# An antibody Fv on the proline-rich loop of BcpO

The target is BcpO, a lipoprotein from Burkholderiaceae associated with contact-dependent growth inhibition, a system bacteria use against neighbouring cells. The sequence used may be only one domain of it. The binder is an antibody Fv, a paired heavy and light variable domain. Every structure here is a computed model, and every rise or fall in affinity is a prediction, not a measurement.

Target sequence: MRNRLKQRCVVLALFALLAACQNVPPNAPPMPPPKPEMQPVLPNTFWVMGYWRWSGTQWTWIPGHLAPKP

Starting design, heavy then light chain: VH: QVQLQQSGAELVRPGASVTLSCKASGYTFTGLVIHWVKQTPVHGLEWIGTILLYYGIIAYNQKFKGKAILTAGKSSSTAYMELRSLTSEDSAVYYCTGGYGTFQYWGQGTLVTVSA VL: DVVMTQTPLSLPVSLGDQASISCRSSQSLLHSNGNTYLHWYLQKPGQSPNLLIYKVSGRYSGVPDRFSGSGSGTDFTLKISRVEAEDLGVYFCSQQLGTPITFGGGTKLEIK

Co-folded model of the target and the binder:
């Protein structure tokens, strides 16, 4: 019987609501809580929140970053 | 784990220009933000400007606009600062610093000495 | 520009003393997102500055718990509960709410 992958969507922070969906095996450990971030402010930018990404074998933290305002 | 490696000390004459470099390692390129900071005994720490390396977006302290020019080599993960029309007032230690937010990681500093 | 004023300029101590450093900003450092963008750095002799405290009270990775930050609005304090030799150097506060990003003039923590 083959394992079914679960699709999990990650909703990014208020100013950058991006849905990131991932194929996570059913036997994967639970996604860890988000890491605290500094969330700096700079003119003409907004903060893109960090999130956990499934690497195929483990959860990997993808740090947040500043991006240009649209 | 993130490291910022700065170029070596510079001895230059008034009126010349110099380009300082700051190479980042152990760092995701998309999130890299590099600030440049000047340190002198008289004025302490002064922020020069910021570059978002992936996006190429630059913010300057107005005090340094025209004096400093920030650029980036995206493929080499290197930030550059050119200092133009040097005077003795430009003699200082210059730091690159940054990360994903505030000044988390600091280069070792580059001494610039402007002497006739 | 946001002016950052540190006091005292020099703080002589004996090892084991408590030390307290004040930083005052010319305007509130509170952002509408609820964060207060006040940070503390230590520059040890012959070294680059290092981040100690971010957003008023968050200890950066590897910073001993004898360091604590507090304050709000325009008035902020860094405390060291028991000064050790490795704590000597110049302490800077900084604001990153607005540009230009600005620093306090520094407080030199030194042995009596």
């Amino acid at each position: 019987m083959r394992n079914r992958l679960k699709q999990r969507c990650v909703v990014l922070a208020l100013f950058a609501l991006l849905a990131a969906c991932q194929n996570v095996p059913p036997n994967a450990p639970p996604m860890p809580p988000p890491k605290p971030e500094m969330q700096p402010v700079l003119p003409n930018t907004f903060w893109v929140m960090g999130y956990w990404r499934w690497s195929g074998t483990q959860w990997t933290w993808i740090p947040g970053h500043l991006a240009p305002k649209p | 784990q993130v490291q910022l490696q700065q170029s070596g000390a510079e001895l230059v004459r008034p009126g010349a220009s110099v380009t300082l470099s700051c190479k980042a390692s152990g760092y995701t390129f998309t999130g890299l933000v590099i600030h440049w900071v000047k340190q002198t005994p008289v004025h302490g720490l002064e922020w020069i400007g910021t570059i978002l390396l992936y996006y190429g977006i630059i913010a300057y302290n107005q005090k340094f606009k025209g004096k400093a020019i920030l650029t980036a080599g995206k493929s080499s993960s290197t930030a550059y600062m050119e200092l133009r029309s040097l005077t003795s007032e430009d003699s200082a230690v210059y730091y690159c610093t940054g990360g994903y937010g505030t000044f988390q990681y600091w280069g070792q500093g580059t001494l610039v000495t402007v002497s006739a | 520009d946001v002016v950052m004023t540190q006091t005292p300029l020099s703080l002589p101590v004996s090892l084991g003393d408590q030390a307290s450093i004040s930083c005052r900003s010319s305007q509130s450092l509170l952002h509408s997102n609820g964060n207060t963008y006040l940070h503390w750095y230590l520059q040890k002799p012959g070294q680059s500055p290092n981040l100690l405290i971010y957003k008023v009270s968050g200890r950066y990775s590897g910073v001993p718990d004898r360091f604590s930050g507090s304050g709000s609005g325009t008035d902020f304090t860094l405390k060291i509960s028991r000064v050790e030799a490795e704590d000597l150097g110049v302490y800077f506060c900084s604001q990153q709410l607005g540009t230009p990003i600005t620093f306090g003039g520094g407080t030199k923590l030194e042995i009596k």

Residues are numbered sequentially along each chain.

## The starting interface

The starting design grips a long loop of the target, K35 to P43, and a strand-rich edge from T60 to P68. Heavy L52, Y55 and I57, all in CDR-H2, cover L66, A67 and P68. In CDR-H3, heavy Y100 lies on P63, while T102 and Q104 contact M38. The light chain holds the loop from the other side: L51, Y54, K55 and Y60 surround M38, H31 and Y37 reach V41, and T99 rests on P43. The side chains of light Y37 and K55 also hydrogen-bond to the backbone of Q39 and E37. This design is the first incumbent.

## CDR-H3 and the light-chain loops

The first candidate combines heavy G101R with light T99M. Predicted affinity falls, and the incumbent stays. In the incumbent, heavy G101 lies close to the target's P40 with only slight contact, and light T99 packs against P43. The model cannot place the candidate reliably, so no new contacts can be read. Arginine is far larger than glycine, and crowding in CDR-H3 is a plausible cause, though T99M may share the blame.

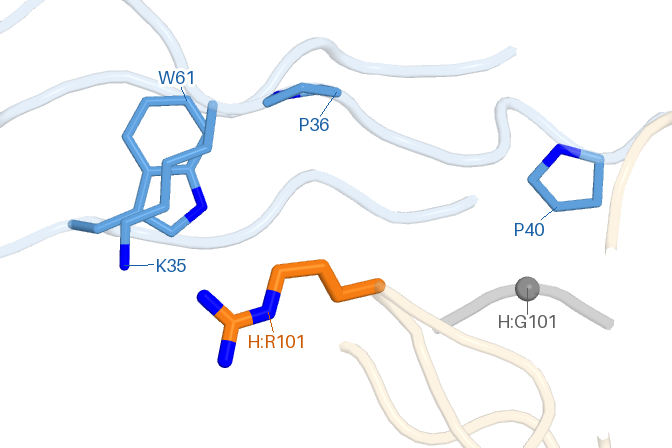
Heavy G101R laid onto the earlier design's pose, with the old side chain gray, the new one orange and the target's K35, P36, P40 and W61 blue. Throughout, dashed lines are the polar contacts of just the one model drawn; only those that persist from model to model count as bonds in the text.

Light N35R and K55D come next, in CDR-L1 and CDR-L2. This pair also lowers predicted affinity and is set aside. Light K55 starts with a hydrogen bond to the backbone of E37 and packing on M38; N35 makes only slight contact with Q39. Again the candidate has no trustworthy pose. One inference is that K55D puts a negative charge near the acidic E37, where a positive one had been, but N35R is not tested apart from it.

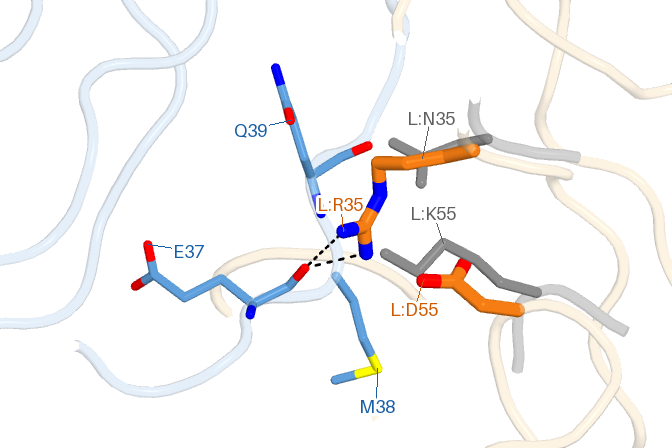
Light N35R and K55D near the target's E37, M38 and Q39.

On the heavy chain, G31S in CDR-H1 is paired with L52F in CDR-H2. The candidate is predicted to bind less well than the starting design, which remains the incumbent. L52 packs on the target's L66, and G31 lies lightly against H65. No dependable model shows where S31 and F52 would go. Phenylalanine is as greasy as leucine, so its extra bulk is the likelier problem, if L52F is the culprit at all.

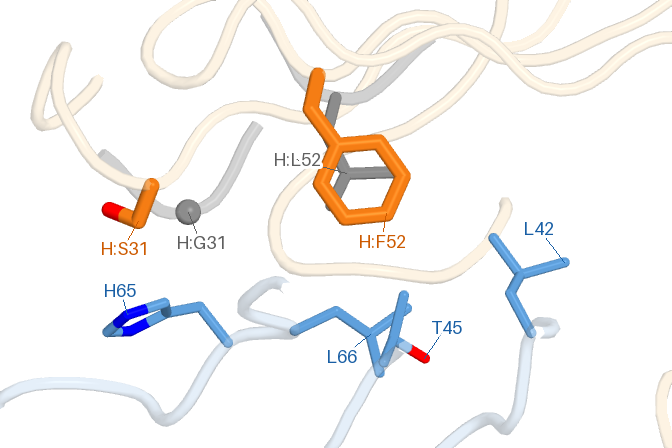
Heavy L52F and G31S near the target's L42, T45, H65 and L66.

## The CDR-H3 loop against M38 and P63

Heavy G99D, in CDR-H3, and light L97V, in CDR-L3, form the next candidate. Predicted affinity rises, and the pair is carried forward. Glycine at heavy 99 has no lasting contact; D99 lies lightly against M38 and P40. Light V97 keeps the slight contact with V41 that L97 had. Elsewhere, light N35 gains a hydrogen bond to Q39 and light H39 packs on M38, while heavy T102 moves from M38 to E37 and both Y55 on A67 and Q104 on M38 are lost. Neither M38 nor P40 offers a positive charge, so any benefit at 99 may come from having a side chain there at all.

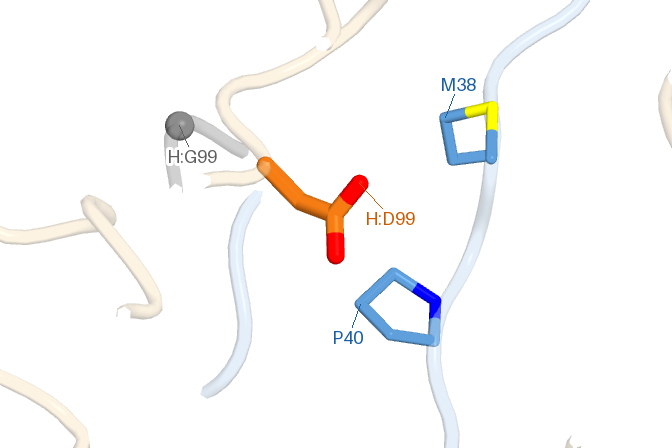
Heavy G99D near the target's M38 and P40.

Three heavy-chain substitutions are then made on this new incumbent: Y55N in CDR-H2, with G101N and F103H in CDR-H3. Predicted affinity rises again, and all three are kept. N55 gives up most of the tyrosine's packing on P68, and H103 touches M38 as slightly as F103 did. The clearest local gain is at 101: the backbone hydrogen bond with M38 survives, and N101 adds a hydrogen bond to W61 and packing on P63. Heavy T30 and Y54 now pack on H65, and V33 on P40, while light H39 and Y54 lose their packing on M38. Asparagine's polar side chain, absent in glycine, plausibly explains the new contacts at 101, but not necessarily the whole rise.

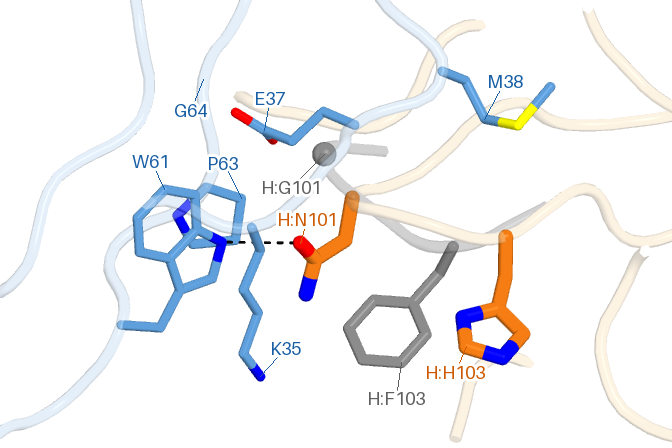
Heavy G101N and F103H near the target's K35, E37, M38, W61, P63 and G64.

## CDR-L1, CDR-L2 and the H65–L66 edge

Heavy G31L and light Y37R bring a drop in predicted affinity, so the incumbent stands. Light R37 is not an obvious failure: it still packs on V41 and hydrogen-bonds to the backbone of Q39, now of M38 too. Heavy L31, however, loses the slight contact G31 had with G64 and H65. Heavy T30 also leaves H65, D99 leaves P40, and light K55 loses its bond to the M38 backbone. Leucine's bulk may disturb CDR-H1, though the pair cannot be separated.

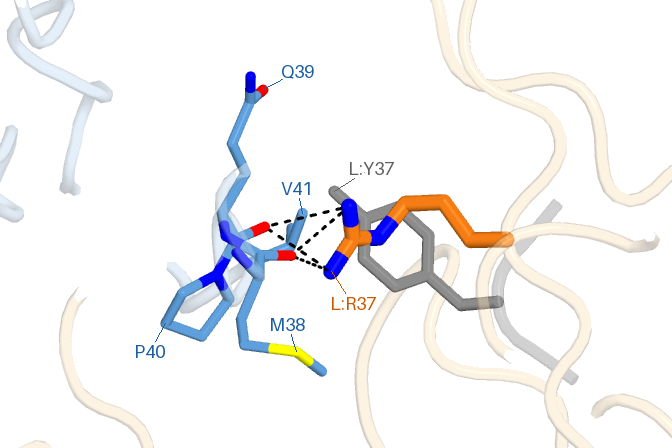
Light Y37R near the target's M38, Q39, P40 and V41.

The next candidate carries heavy N55D and T102N with light H39Y. Predicted affinity falls sharply, and none of the three is retained. At the substituted positions the contacts look no poorer: D55 packs on P68 where N55 only grazed it, N102 trades packing on K35 and P36 for packing on E37 and hydrogen bonds to the backbone of P36 and M38, and light Y39 stays lightly against M38. The losses lie elsewhere, as heavy T30 and Y54 leave H65 and V33 leaves P40. The contacts do not show which substitution causes this, or why the fall is so large.

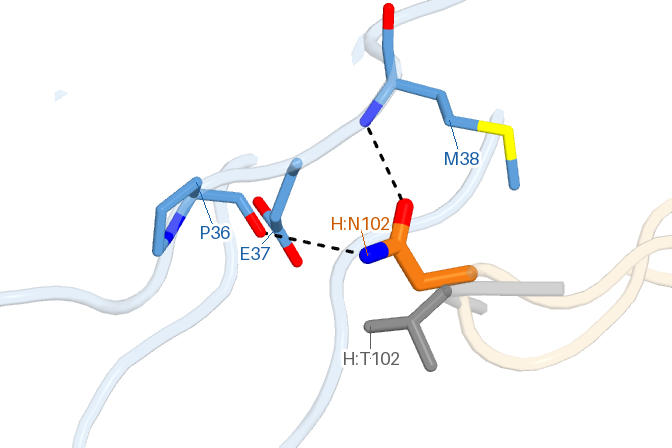
Heavy T102N near the target's P36, E37 and M38, with the old binder laid onto the new pose.

Heavy Y54F is now combined with light N35V and K55L. The result is another steep predicted fall, and the incumbent is unchanged. Heavy Y54 had packed on H65 and hydrogen-bonded to the backbone of L66; F54 keeps no lasting contact. Light V35 loses the hydrogen bond N35 made to Q39, and L55 loses those K55 made to the backbone of E37 and M38. All three substitutions remove a polar group that had been hydrogen-bonding, which is the likeliest common cause, though their shares are unknown.

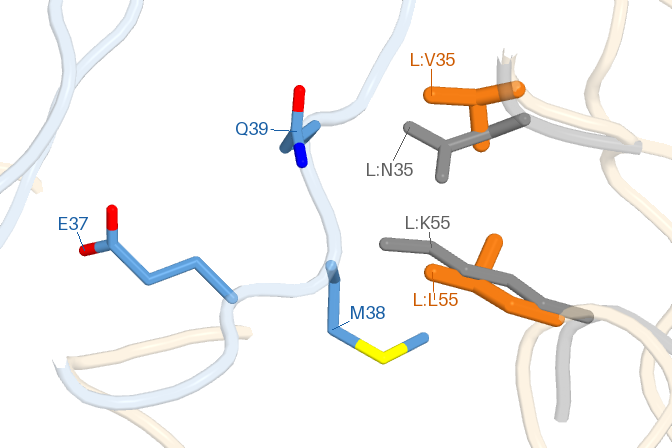
Light K55L and N35V near the target's E37, M38 and Q39.

## The centre of CDR-H3 and its neighbours

With heavy V33A and N101G, predicted affinity falls and the incumbent is kept. A33 loses V33's packing on P40. G101 retains the backbone hydrogen bond with M38 but not the side-chain contacts with W61 and P63. Heavy T30 and Y54 also come away from H65, and Y54 from the L66 backbone. Both substitutions shrink a side chain, so lost contact surface is a reasonable explanation for the pair.

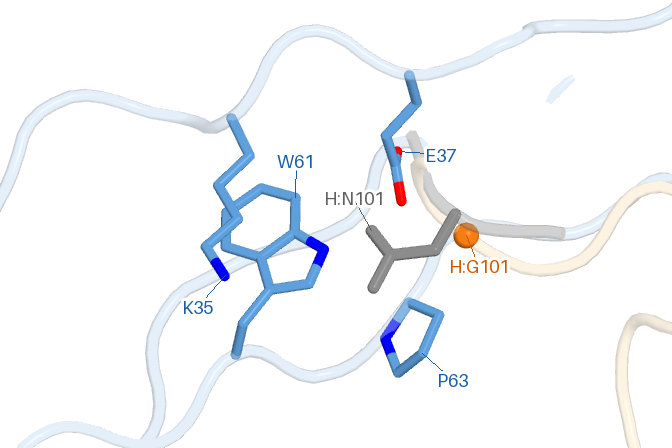
Heavy N101G near the target's K35, E37, W61 and P63.

Heavy Y100D and N101T, side by side in CDR-H3, make predicted affinity drop steeply; neither is adopted. D100 only skims P63, where Y100 had packed. T101 fares better locally, with a hydrogen bond to E37, packing on E37, W47 and G64, and the backbone bond with M38 intact. Contacts from V33 and D99 to P40, and from T102 to P36, disappear. Replacing a broad aromatic ring with a small charged group beside a proline is the likelier fault, but N101T is not cleared.

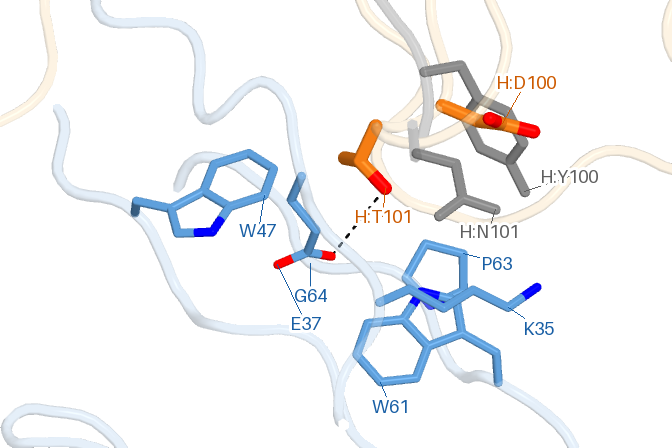
Heavy N101T and Y100D near the target's K35, E37, W47, W61, P63 and G64.

Heavy T30I and light K55Y leave predicted affinity about where it was, so the incumbent is not replaced. I30 packs on H65 just as T30 does. Light Y55 gives up K55's packing on M38 and its bond to that residue's backbone, but still hydrogen-bonds to the backbone of E37 and now of Q39. Tyrosine, unlike leucine, can hydrogen-bond, which may be why this substitution is tolerated.

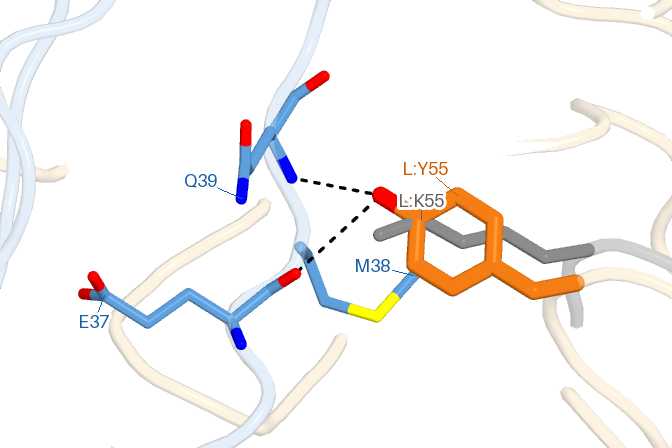
Light K55Y near the target's E37, M38 and Q39.

Heavy N101G returns, this time with light H31D. Predicted affinity falls far below the incumbent's, which stands. G101 again keeps only its backbone bond with M38, and light D31 loses the packing H31 had on V41. Heavy T30 and Y54 leave H65, and T102 leaves P36. Aspartate's charge suits the greasy V41 poorly, a plausible contribution from H31D.

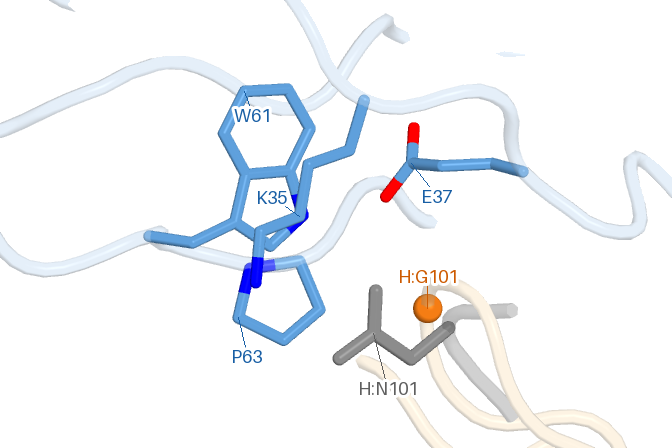
Heavy N101G near the target's K35, E37, W61 and P63.

The same N101G is also tried with heavy H103T. This candidate is predicted to bind about as well as the incumbent, and is not carried forward. The contacts of N101 with W61 and P63 vanish as before, while T103 touches M38 as lightly as H103. Light Y54 gains packing on M38, which may offset part of the loss. N101G is therefore not always costly, which casts more suspicion on its partners V33A and H31D without proving their guilt.

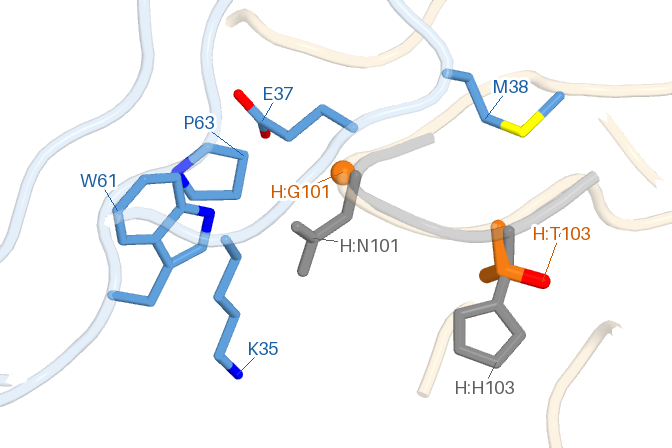
Heavy N101G and H103T near the target's K35, E37, M38, W61 and P63.

## CDR-H1 over P40, I62 and P63

Heavy F29Y, in CDR-H1, is joined by light Y54P, in the framework. Predicted affinity rises, and the pair becomes the new incumbent. F29 has no steady contact with the target, whereas Y29 packs on I62 and P63. Heavy Y54 adds packing on L66, though T30 loses its packing on H65. Light P54 gives up only a slight contact with M38. Tyrosine keeps the aromatic ring and adds a polar group, which may suit a partly exposed site, but the share due to Y54P is unknown.

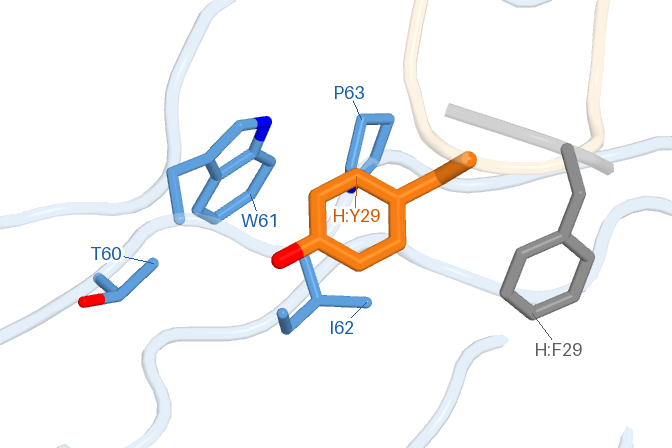
Heavy F29Y near the target's T60, W61, I62 and P63.

Against this incumbent, heavy V33R and light N35T cause a large predicted loss and are dropped. V33 had packed on P40, and light N35 had hydrogen-bonded to Q39. The model finds no dependable arrangement for the candidate, so the fate of both contacts is unclear. A long, charged arginine is a poor substitute for a compact greasy side chain against proline, which makes V33R the more obvious suspect.

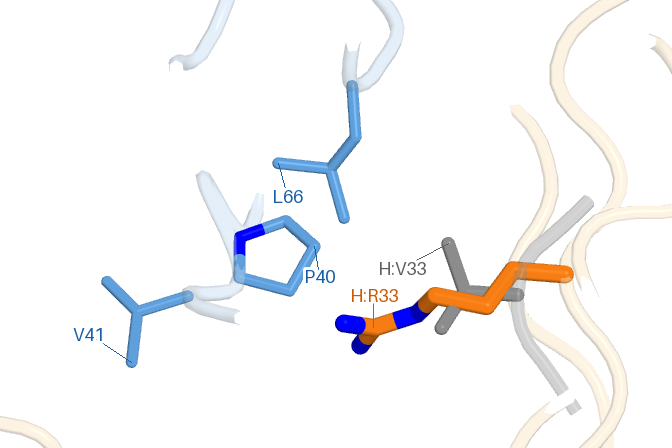
Heavy V33R near the target's P40, V41 and L66.

Heavy D99V and light Y37Q together leave predicted affinity essentially level, and the incumbent remains. V99 packs on M38 and P40 exactly as D99 does, so the negative charge seems unnecessary there. Light Q37 keeps the hydrogen bond to the Q39 backbone but loses the tyrosine's packing on Q39 and V41. Heavy L52 gains L42 and light P54 gains M38, while light K55 loses its bond to the M38 backbone.

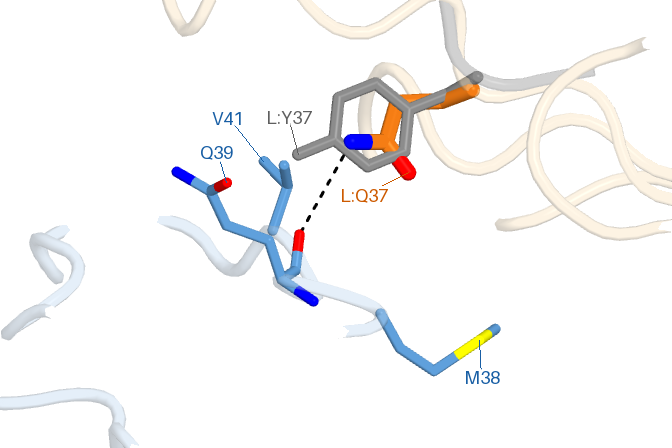
Light Y37Q near the target's M38, Q39 and V41.

Heavy T30K, G31A and I57R also produce no clear predicted change, and the incumbent is kept. K30 packs on H65, which T30 had only brushed; A31 makes slight contacts much like those of G31; and R57 stays on P68 but leaves T45. Heavy L52 and light P54 gain packing on L42 and M38, yet Y29 loses I62 and P63, and Y54 loses H65. Gains and losses may simply offset one another.

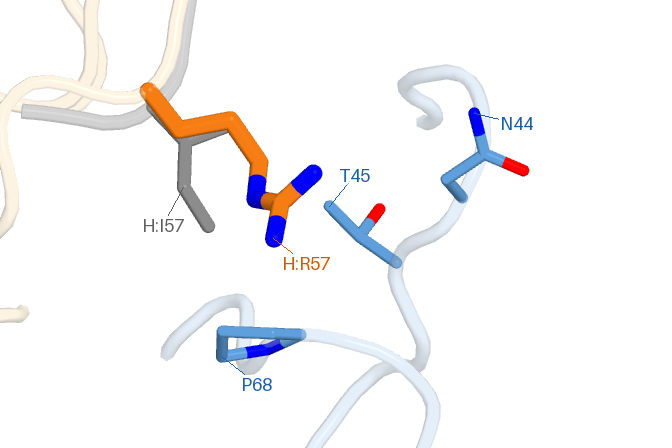
Heavy I57R near the target's N44, T45 and P68.

## The assembled interface

The best design overall is the incumbent formed with heavy F29Y and light Y54P. It also carries heavy G99D, Y55N, G101N and F103H, and light L97V. Its predicted affinity is far above that of the starting design, and its modelled interface is confident.

Final design, heavy then light chain: VH: QVQLQQSGAELVRPGASVTLSCKASGYTYTGLVIHWVKQTPVHGLEWIGTILLYNGIIAYNQKFKGKAILTAGKSSSTAYMELRSLTSEDSAVYYCTGDYNTHQYWGQGTLVTVSA VL: DVVMTQTPLSLPVSLGDQASISCRSSQSLLHSNGNTYLHWYLQKPGQSPNLLIPKVSGRYSGVPDRFSGSGSGTDFTLKISRVEAEDLGVYFCSQQVGTPITFGGGTKLEIK

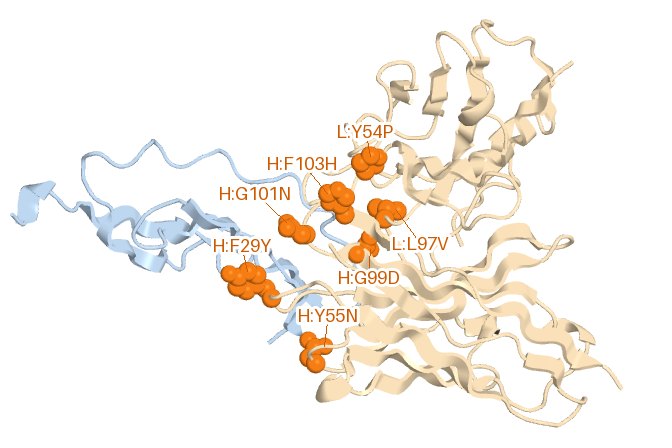
The whole final complex, with the target pale blue, the binder pale orange and the side chains that differ from the start shown as orange spheres.

## What this target wants from a binder

The predictions favor a binder that encloses the K35–P43 loop between CDR-H3 and the light chain while the heavy chain's first two CDRs cover I62 to P68.

On the heavy chain, position 33 favors a compact greasy residue against P40; both alanine and arginine accompany losses. Tyrosine looks best at 29, 54 and 100, where it meets I62 and P63, H65 and L66, and P63 respectively. Position 52 favors leucine over phenylalanine. Position 99 accepts aspartate or valine, so contact seems to matter more than charge. At 101, asparagine is the best-supported choice and arginine is best avoided, while glycine's effect depends on its company. Positions 30 and 57 appear tolerant; 31 accepts alanine, but serine and leucine both appear in weaker candidates.

On the light chain, position 55 favors a side chain able to hydrogen-bond to the backbone around E37: lysine serves, tyrosine is tolerated, and aspartate and leucine accompany losses. Asparagine at 35 is worth keeping for its bond to Q39, since arginine, valine and threonine all appear in weaker candidates. Position 37 should keep its bond to the Q39 backbone, which glutamine can also supply. Histidine at 31 is safer than aspartate beside V41.

Most of these substitutions were tested in company, so these are leanings, not rules. The broad cautions are against placing charge on the greasy and proline surfaces without a partner, and against removing the polar groups that hold the loop's backbone.